Minibinder design against a DUF4258 domain-containing protein

The target was a DUF4258 domain-containing protein from Candidatus Melainabacteria bacterium.

Target sequence: MDFSSIDFRLHAVQRMYERGITTVDVKEVMKNGKIIEQYLDDKPFPSYLISGFINEKSLHIVVAIDNKTKKAIIITVYEPDPKLWQAGFEKRR

Starting binder sequence: NEEEKEEIKKLALEEAKKMAREDLKVARKIASSKEELKKLAEVIIWFAKLELKFASKYPIDEEIFEEVFKKVKEFIKEEAKKLIEEMQ

Co-folded model of the target and the binder:
């Protein structure tokens, strides 16, 4: 996953505010997180689910990559629900 | 069980419609023409797909995804058409 800039969808910023997640947190997970799901042939851009941790809190990022401009578009961010995700938050239940 | 699956479809659709309405309100405020609002509606459909695929707070399998996305896509198109008709 190759990108040189990060843009946030307004809805993603609203979700981050509601959950106390900062842009620094998102940038950290984008750098050091793991791609756990991906759709490389998705239109208009390939899409990814990124999993990482901020301190001990698990964070998932939904992102699309515009490969022509190398822009990462943050669609949404959330704390994965253990009812839906296995321990480690990398596999769905 | 099929009753639980049908309830999940209903709840996921309601969630997707709520988010889409919010996105369409913003799109209507910022669009400078009917053509721009049409383009923003396509982007909103794309966002709804990604939200449902990756970020639903409900357990979405392939059958639920296909049914719910079809319905929310139709909903977005209808709501966008109403908004476009209200523009001068």
């Amino acid at each position: 996953m190759d990108f040189s800039s990060i843009d946030f969808r307004l809805h993603a910023v609203q979700r981050m505010y509601e959950r106390g997640i900062t842009t620094v947190d998102v940038k950290e997970v984008m750098k050091n997180g793991k791609i756990i799901e991906q759709y490389l042939d998705d239109k208009p851009f390939p899409s990814y689910l990124i999993s990482g941790f901020i301190n001990e809190k698990s964070l998932h990022i939904v992102v699309a990559i515009d490969n022509k401009t190398k822009k990462a578009i943050i669609i949404t961010v959330y704390e994965p629900d253990p009812k839906l995700w296995q321990a480690g938050f990398e596999k769905r239940r | 069980n099929e009753e639980e699956k049908e309830e999940i479809k209903k709840l996921a659709l309601e969630e997707a419609k709520k988010m889409a309405r919010e996105d369409l309100k913003v799109a209507r405020k910022i669009a400078s023409s009917k053509e721009e609002l049409k383009k923003l509606a396509e982007v909103i459909i794309w966002f709804a797909k990604l939200e449902l695929k990756f970020a639903s707070k409900y357990p979405i399998d392939e059958e639920i995804f296909e049914e719910v996305f079809k319905k929310v896509k139709e909903f977005i198109k209808e709501e966008a058409k109403k908004l476009i008709e209200e523009m001068q």

All structures and binding outcomes here were computed predictions, and none was measured in an assay.

1. The first candidate carried D23Y and P59M. Binder D23, in helix 1, had formed a salt bridge with target R9, and loop residue P59 had rested on target L84. With these mutations, binding was predicted to weaken. The binder adopted a different pose, with Y23 against target L10 and hydrogen-bonded to the target F8 backbone, while M59 found no consistent partner. Losing either original anchor may have allowed the shift.

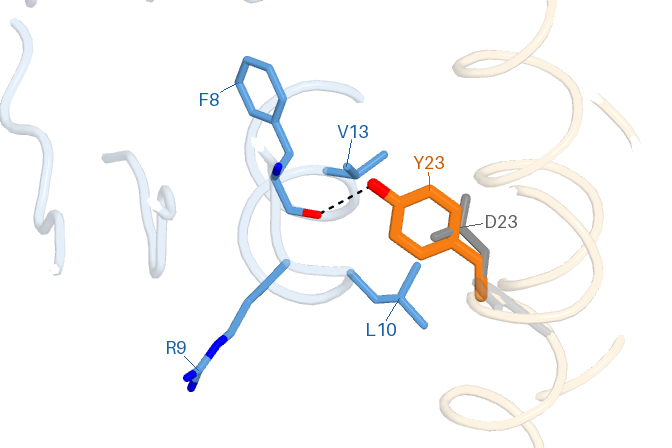
D23Y near target F8, R9, L10 and V13, with the old binder overlaid on the new pose (old side chain gray, new orange, target residues blue). Here and below, any dashes link polar atoms that lie close in one sampled model; the text counts only contacts that most of the models share.

2. K49V and E51H changed binder helix 2, where K49 had paired with target D42, and E51 had paired with target R9 and touched T76. Relative to the parent sequence, this candidate was predicted to bind far worse. No reliable pose emerged. Removing both salt bridges together may have been too costly, although valine's poor helix propensity could also have contributed.

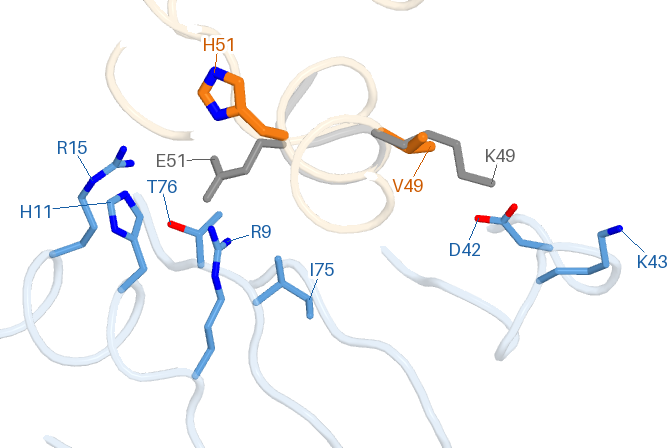
E51H and K49V, overlaid on the earlier pose, near target R9, D42 and T76.

3. E22D and L50V each shortened a side chain. Binder E22 had grazed target H11, and L50 had packed against target I75. The modelled complex appeared less stable than that of the parent sequence. D22 paired with target R15 but sat near the like-charged target E18, and V50 touched target V62 and I75. Neighboring contacts rearranged, with binder W46 losing target F45 and binder K49 losing target D42. Repulsion or poorer packing could have explained the decline.

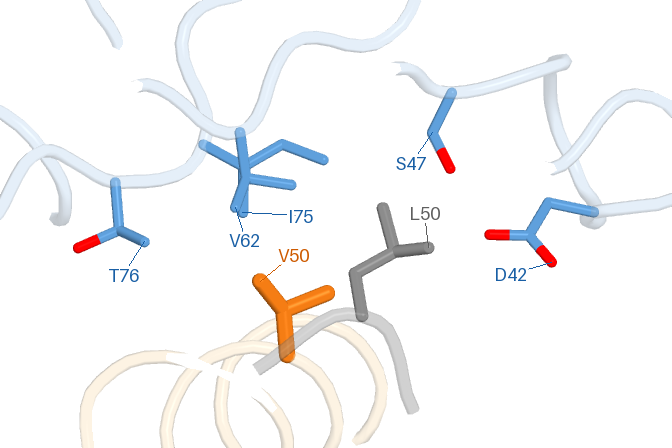
L50V among target S47, V62, I75 and T76.

4. Next came F54H and S56R. Binder F54 had lain against target strand residues E37, Y39, S47, Y48, L49 and V62, with backbone hydrogen bonds to target Y78 and R92. Loop residue S56 had just reached target L84. The candidate came out behind the parent sequence in the prediction. H54 kept the packing partners and hydrogen-bonded to target E37 and S47, but the bond to Y78 was lost, and R56 only brushed target Y78 and L84. The new polar bonds may not have repaid the cost of burying histidine.

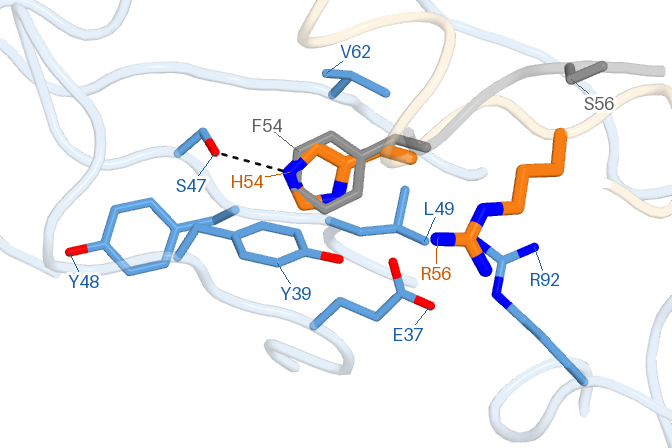
F54H and S56R with target E37, Y39, S47, L49 and V62.

5. K53R and F54M altered adjacent residues of helix 2. Binder K53 had leaned on target Y39 and paired with D42, while F54 occupied the patch around target L49 and V62. Here, predicted binding got much better. R53 kept the lysine's contacts and added a backbone hydrogen bond with target R92. M54 packed against target Y39, Y48, L49 and V62 and retained the backbone bond to Y78. Flexible methionine may have fitted better than a rigid ring, and arginine offered a broader charged group, but their contributions were not separated. This became the parent sequence.

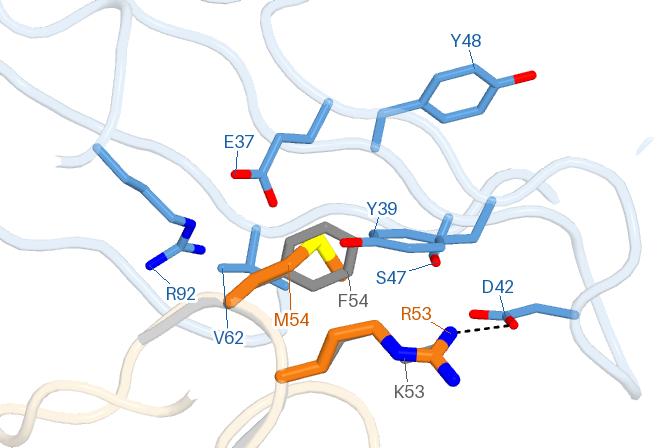
F54M and K53R with target Y39, D42, V62 and R92.

6. E22K and Y58L involved the edges of the interface, where binder E22 had lightly touched target H11 and binder Y58 had lightly touched target L84. The predicted effect was much weaker binding. K22 had no lasting target contact, and L58 still skimmed L84. These small contact changes did not explain so large a drop, though a positive charge may have been unwelcome near target R15.

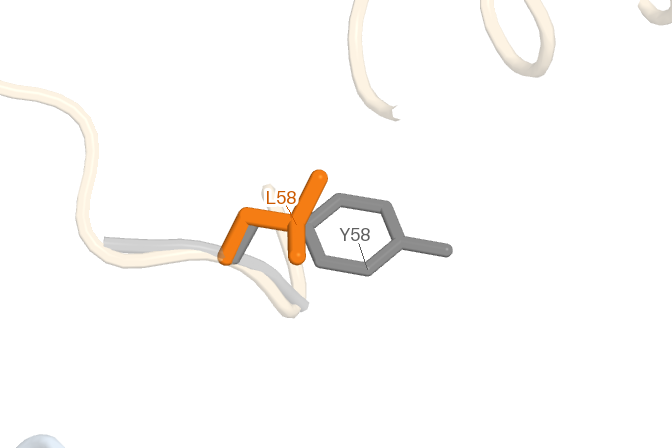
Y58L, with no target residue close enough to be drawn.

7. W46F and A55G both reduced bulk. Binder W46, in helix 2, had packed against target P44, F45 and A64, and loop residue A55 against target Y78. With the pair introduced, binding was predicted to improve. F46 kept the tryptophan's partners and added target K43, while G55 lay loosely beside target V62, T76 and Y78. Binder F47 also reached target I73, and binder E22 settled on target H11. The smaller ring, the glycine or both may have let the binder seat more closely. Both mutations were carried forward.

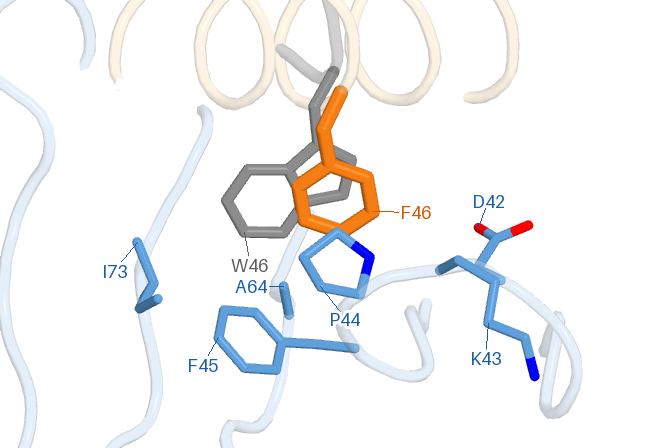
W46F beside target K43, P44, F45 and A64.

8. F46Y and M54D added polarity. Binder F46 had contacted target K43, P44, F45 and A64, and M54 had covered the strand patch including target Y39, L49 and V62. Compared with the parent sequence, the candidate was expected to bind far worse. Y46 preserved the packing and hydrogen-bonded to the target F45 backbone. D54 hydrogen-bonded to target Y39, but lost target S47, Y48 and L49 and placed its charge near target E37. Aspartate was the likelier cause, since a partly buried acid beside another acid is usually costly.

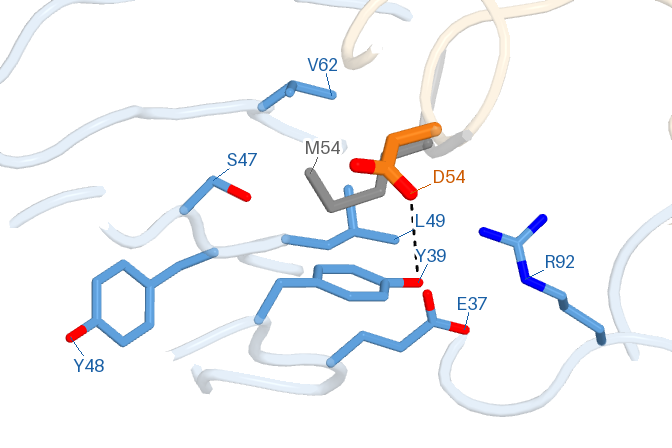
M54D among target E37, Y39, L49 and V62.

9. V43L and K49M both lay in helix 2. Binder V43 had made no regular target contact, and K49 had formed a salt bridge with target D42. The predicted complex appeared more stable than that of the parent sequence. L43 brushed target F45, and M49 only grazed D42. Binder E51 gained packing against target R9 and I75, and binder R53 gained a hydrogen bond to target S47. Leucine and methionine both suit helices, so a steadier helix may have helped, while R53 still paired with D42. This became the parent sequence.

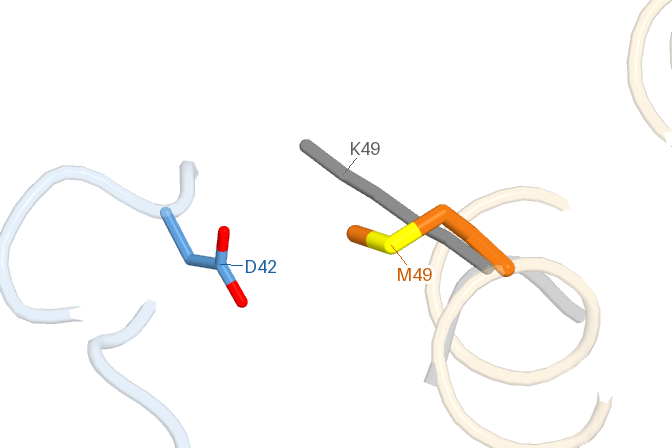
K49M beside target D42.

10. This candidate combined A48S and E51Y. Binder A48 had no persistent target contact, whereas E51 had packed against target R9, I75 and T76 and formed salt bridges with R9 and R15. It came out roughly level with the parent sequence in the prediction and was not kept. S48 also lacked a partner, and Y51 retained only target T76. The salt bridges at position 51 seemed dispensable in this background, perhaps because exposed ion pairs gain little over being solvated.

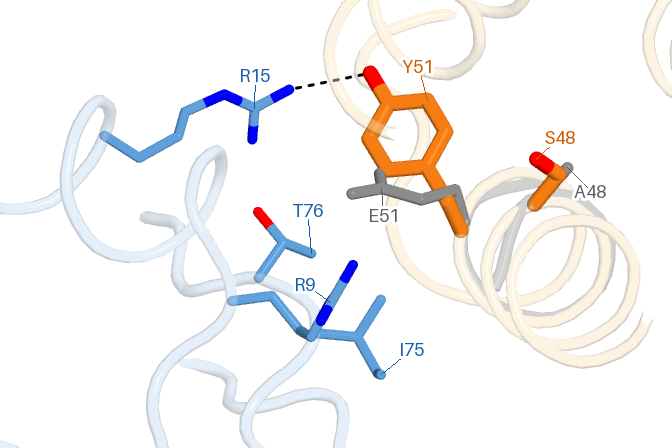
E51Y and A48S near target R9, R15, I75 and T76.

11. M49K and E51Y were then paired. Binder M49 had been in slight contact with target D42, and E51 had bridged to target R9 and R15. Predicted binding stayed about where it was, and the parent sequence was retained. K49 restored the D42 salt bridge and Y51 packed against target H11 and T76, while binder M19, E22 and D23 each lost an interaction with H11. Gains and losses may have cancelled, but the salt bridge at position 49 showed no clear benefit.

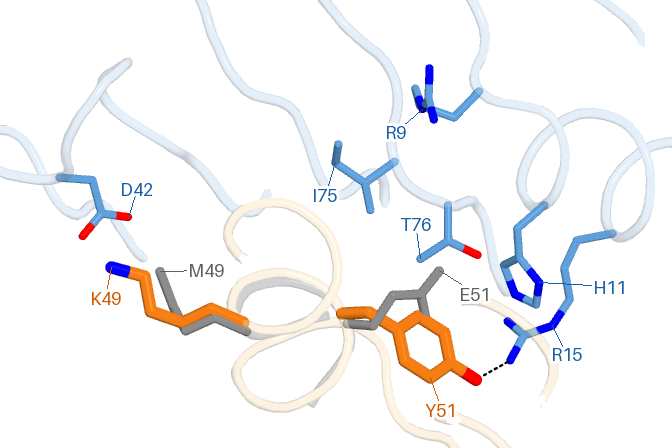
E51Y and M49K near target R9, H11, D42 and T76.

12. F46T and R53Q replaced residues facing the same target loop. Binder F46 had packed along target D42 to F45 and against A64. Binder R53 had paired with target D42, leaned on Y39 and hydrogen-bonded with S47 and, through backbone, R92. The computed effect was far weaker binding. The candidate could not be placed reliably on the target, probably because it had lost both an aromatic anchor and the charge that complemented D42.

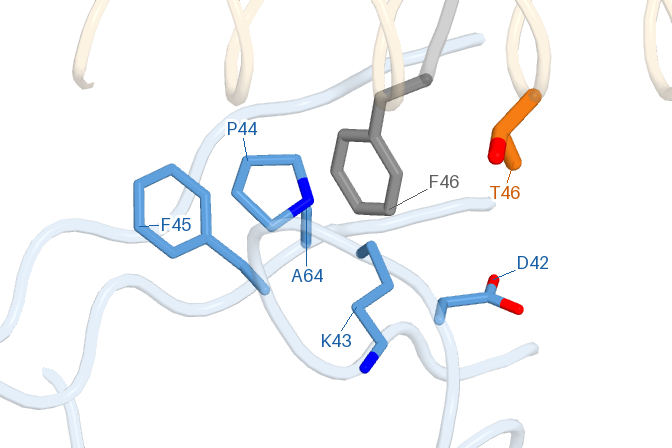
F46T beside target D42, K43, P44, F45 and A64.

13. V26A and R53A trimmed a residue in each of helices 1 and 2. Binder V26 had only skimmed target L10, while R53 had engaged target Y39, D42, S47 and R92. With both alanines introduced, binding was predicted to weaken sharply. The pose was again uncertain. Losing the arginine seemed the likelier cause, although V26 might also have supported the binder's fold.

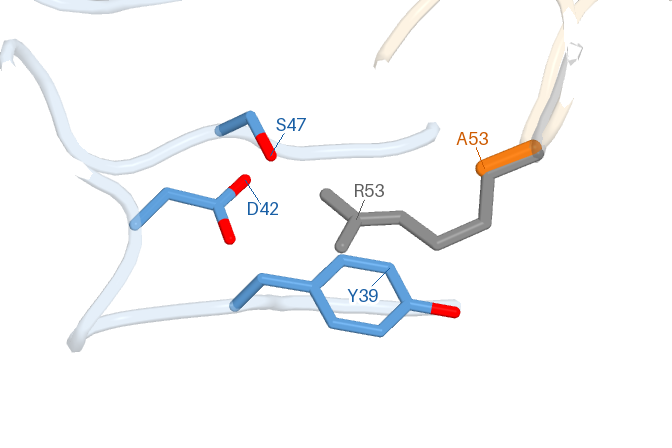
R53A, overlaid on the earlier pose, near target Y39, D42 and S47.

14. F47Y was combined with R53Q. Binder F47 had packed against target R9, I73 and I75, and R53 had reached target D42 and S47 from its place against Y39. Relative to the parent sequence, predicted binding was far worse. Y47 kept the same partners. Q53 retained target Y39 and the backbone bond with R92 but lost the D42 salt bridge and the S47 hydrogen bond. With candidates 12 and 13, this suggested that position 53 needed a positive charge, although it was never mutated alone.

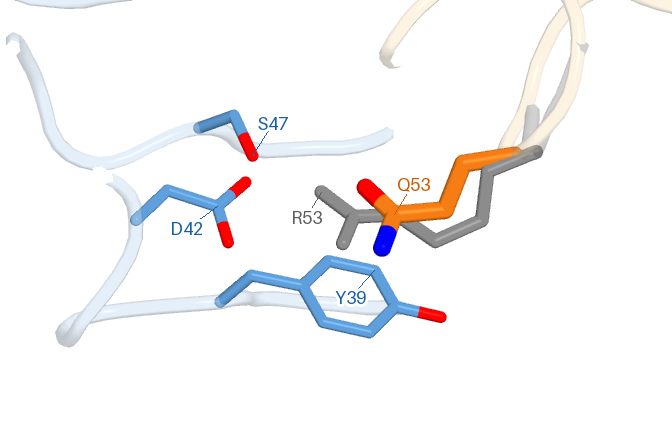
R53Q with target Y39, D42 and S47.

15. L50M and Y58V came next. Binder L50 had sat against target S47 and I75, and Y58 had marginally touched target L84. The computed complex appeared less stable than that of the parent sequence. M50 extended the packing to target V62, V63 and A64, and V58 remained barely in reach of L84. The contacts did not account for the decline. Leucine may have fitted better than either methionine or valine, or Y58, also replaced in candidate 6, may have supported the binder's loop.

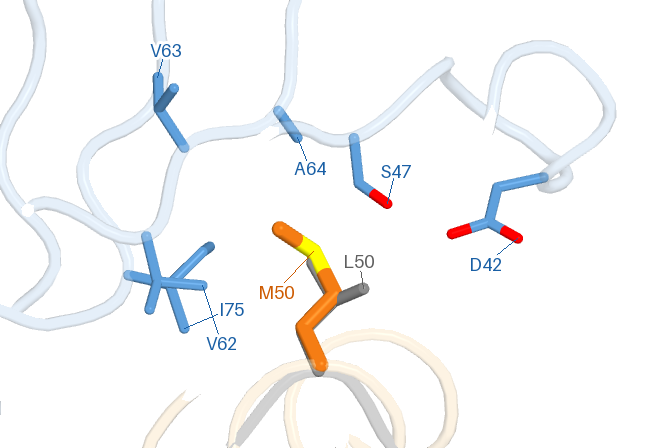
L50M among target S47, V62, V63, A64 and I75.

16. This candidate carried F46V and P59I. Binder F46 had spanned target D42 to F45 and A64, and P59 had rested on target L84. The prediction put it far behind the parent sequence. I59 still touched L84, but V46 held only target P44. Binder L43 moved onto target F45, while binder E51 lost its packing against target R9 and I75. Valine was probably too small to replace the ring, though losing proline may also have loosened the binder's loop.

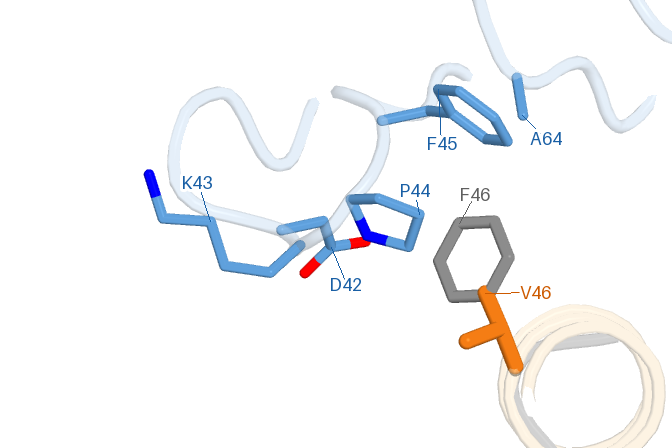
F46V beside target D42, K43, P44, F45 and A64.

The best design was candidate 9, carrying V43L, W46F, K49M, K53R, F54M and A55G. It had a confidently modelled interface and was predicted to bind far better than the starting binder.

Final binder sequence: NEEEKEEIKKLALEEAKKMAREDLKVARKIASSKEELKKLAELIIFFAMLELRMGSKYPIDEEIFEEVFKKVKEFIKEEAKKLIEEMQ

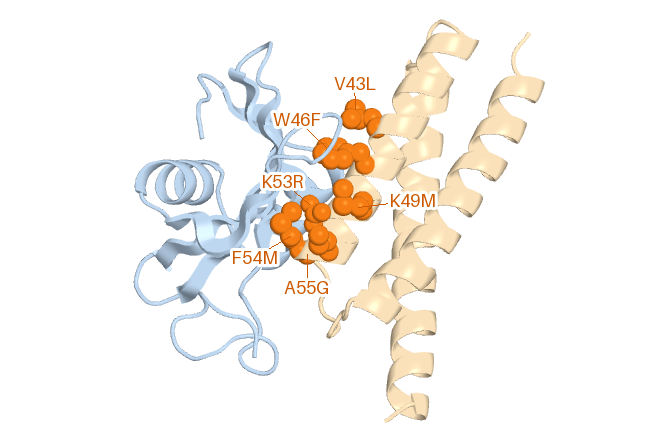
The final complex, with the target pale blue, the binder pale orange and side chains differing from the start as orange spheres.

The predictions favored a binder that laid helix 2 across the target's strands and the D42 to F45 loop. Because mutations came in pairs, the preferences at single positions remained inferences. The best design had phenylalanine at binder position 46 against that loop, arginine at 53 for target D42 and Y39, and a flexible, nonpolar methionine at 54 for the patch around target L49 and V62. Binder F47 and L50 provided hydrophobic cover for target I75. At the edges, binder M19, E22 and D23 engaged target H11, D23 paired with target R9, and P59 rested on target L84. Binder position 49 did not need a charge, and 51 tolerated tyrosine.

The predictions disfavored candidates with a small side chain at binder position 46, a neutral one at 53, or a polar one at 54, especially an acid near target E37. Candidates replacing binder E22, D23, L50, Y58 or P59 also fell behind, and extra contacts alone did not ensure better predicted binding.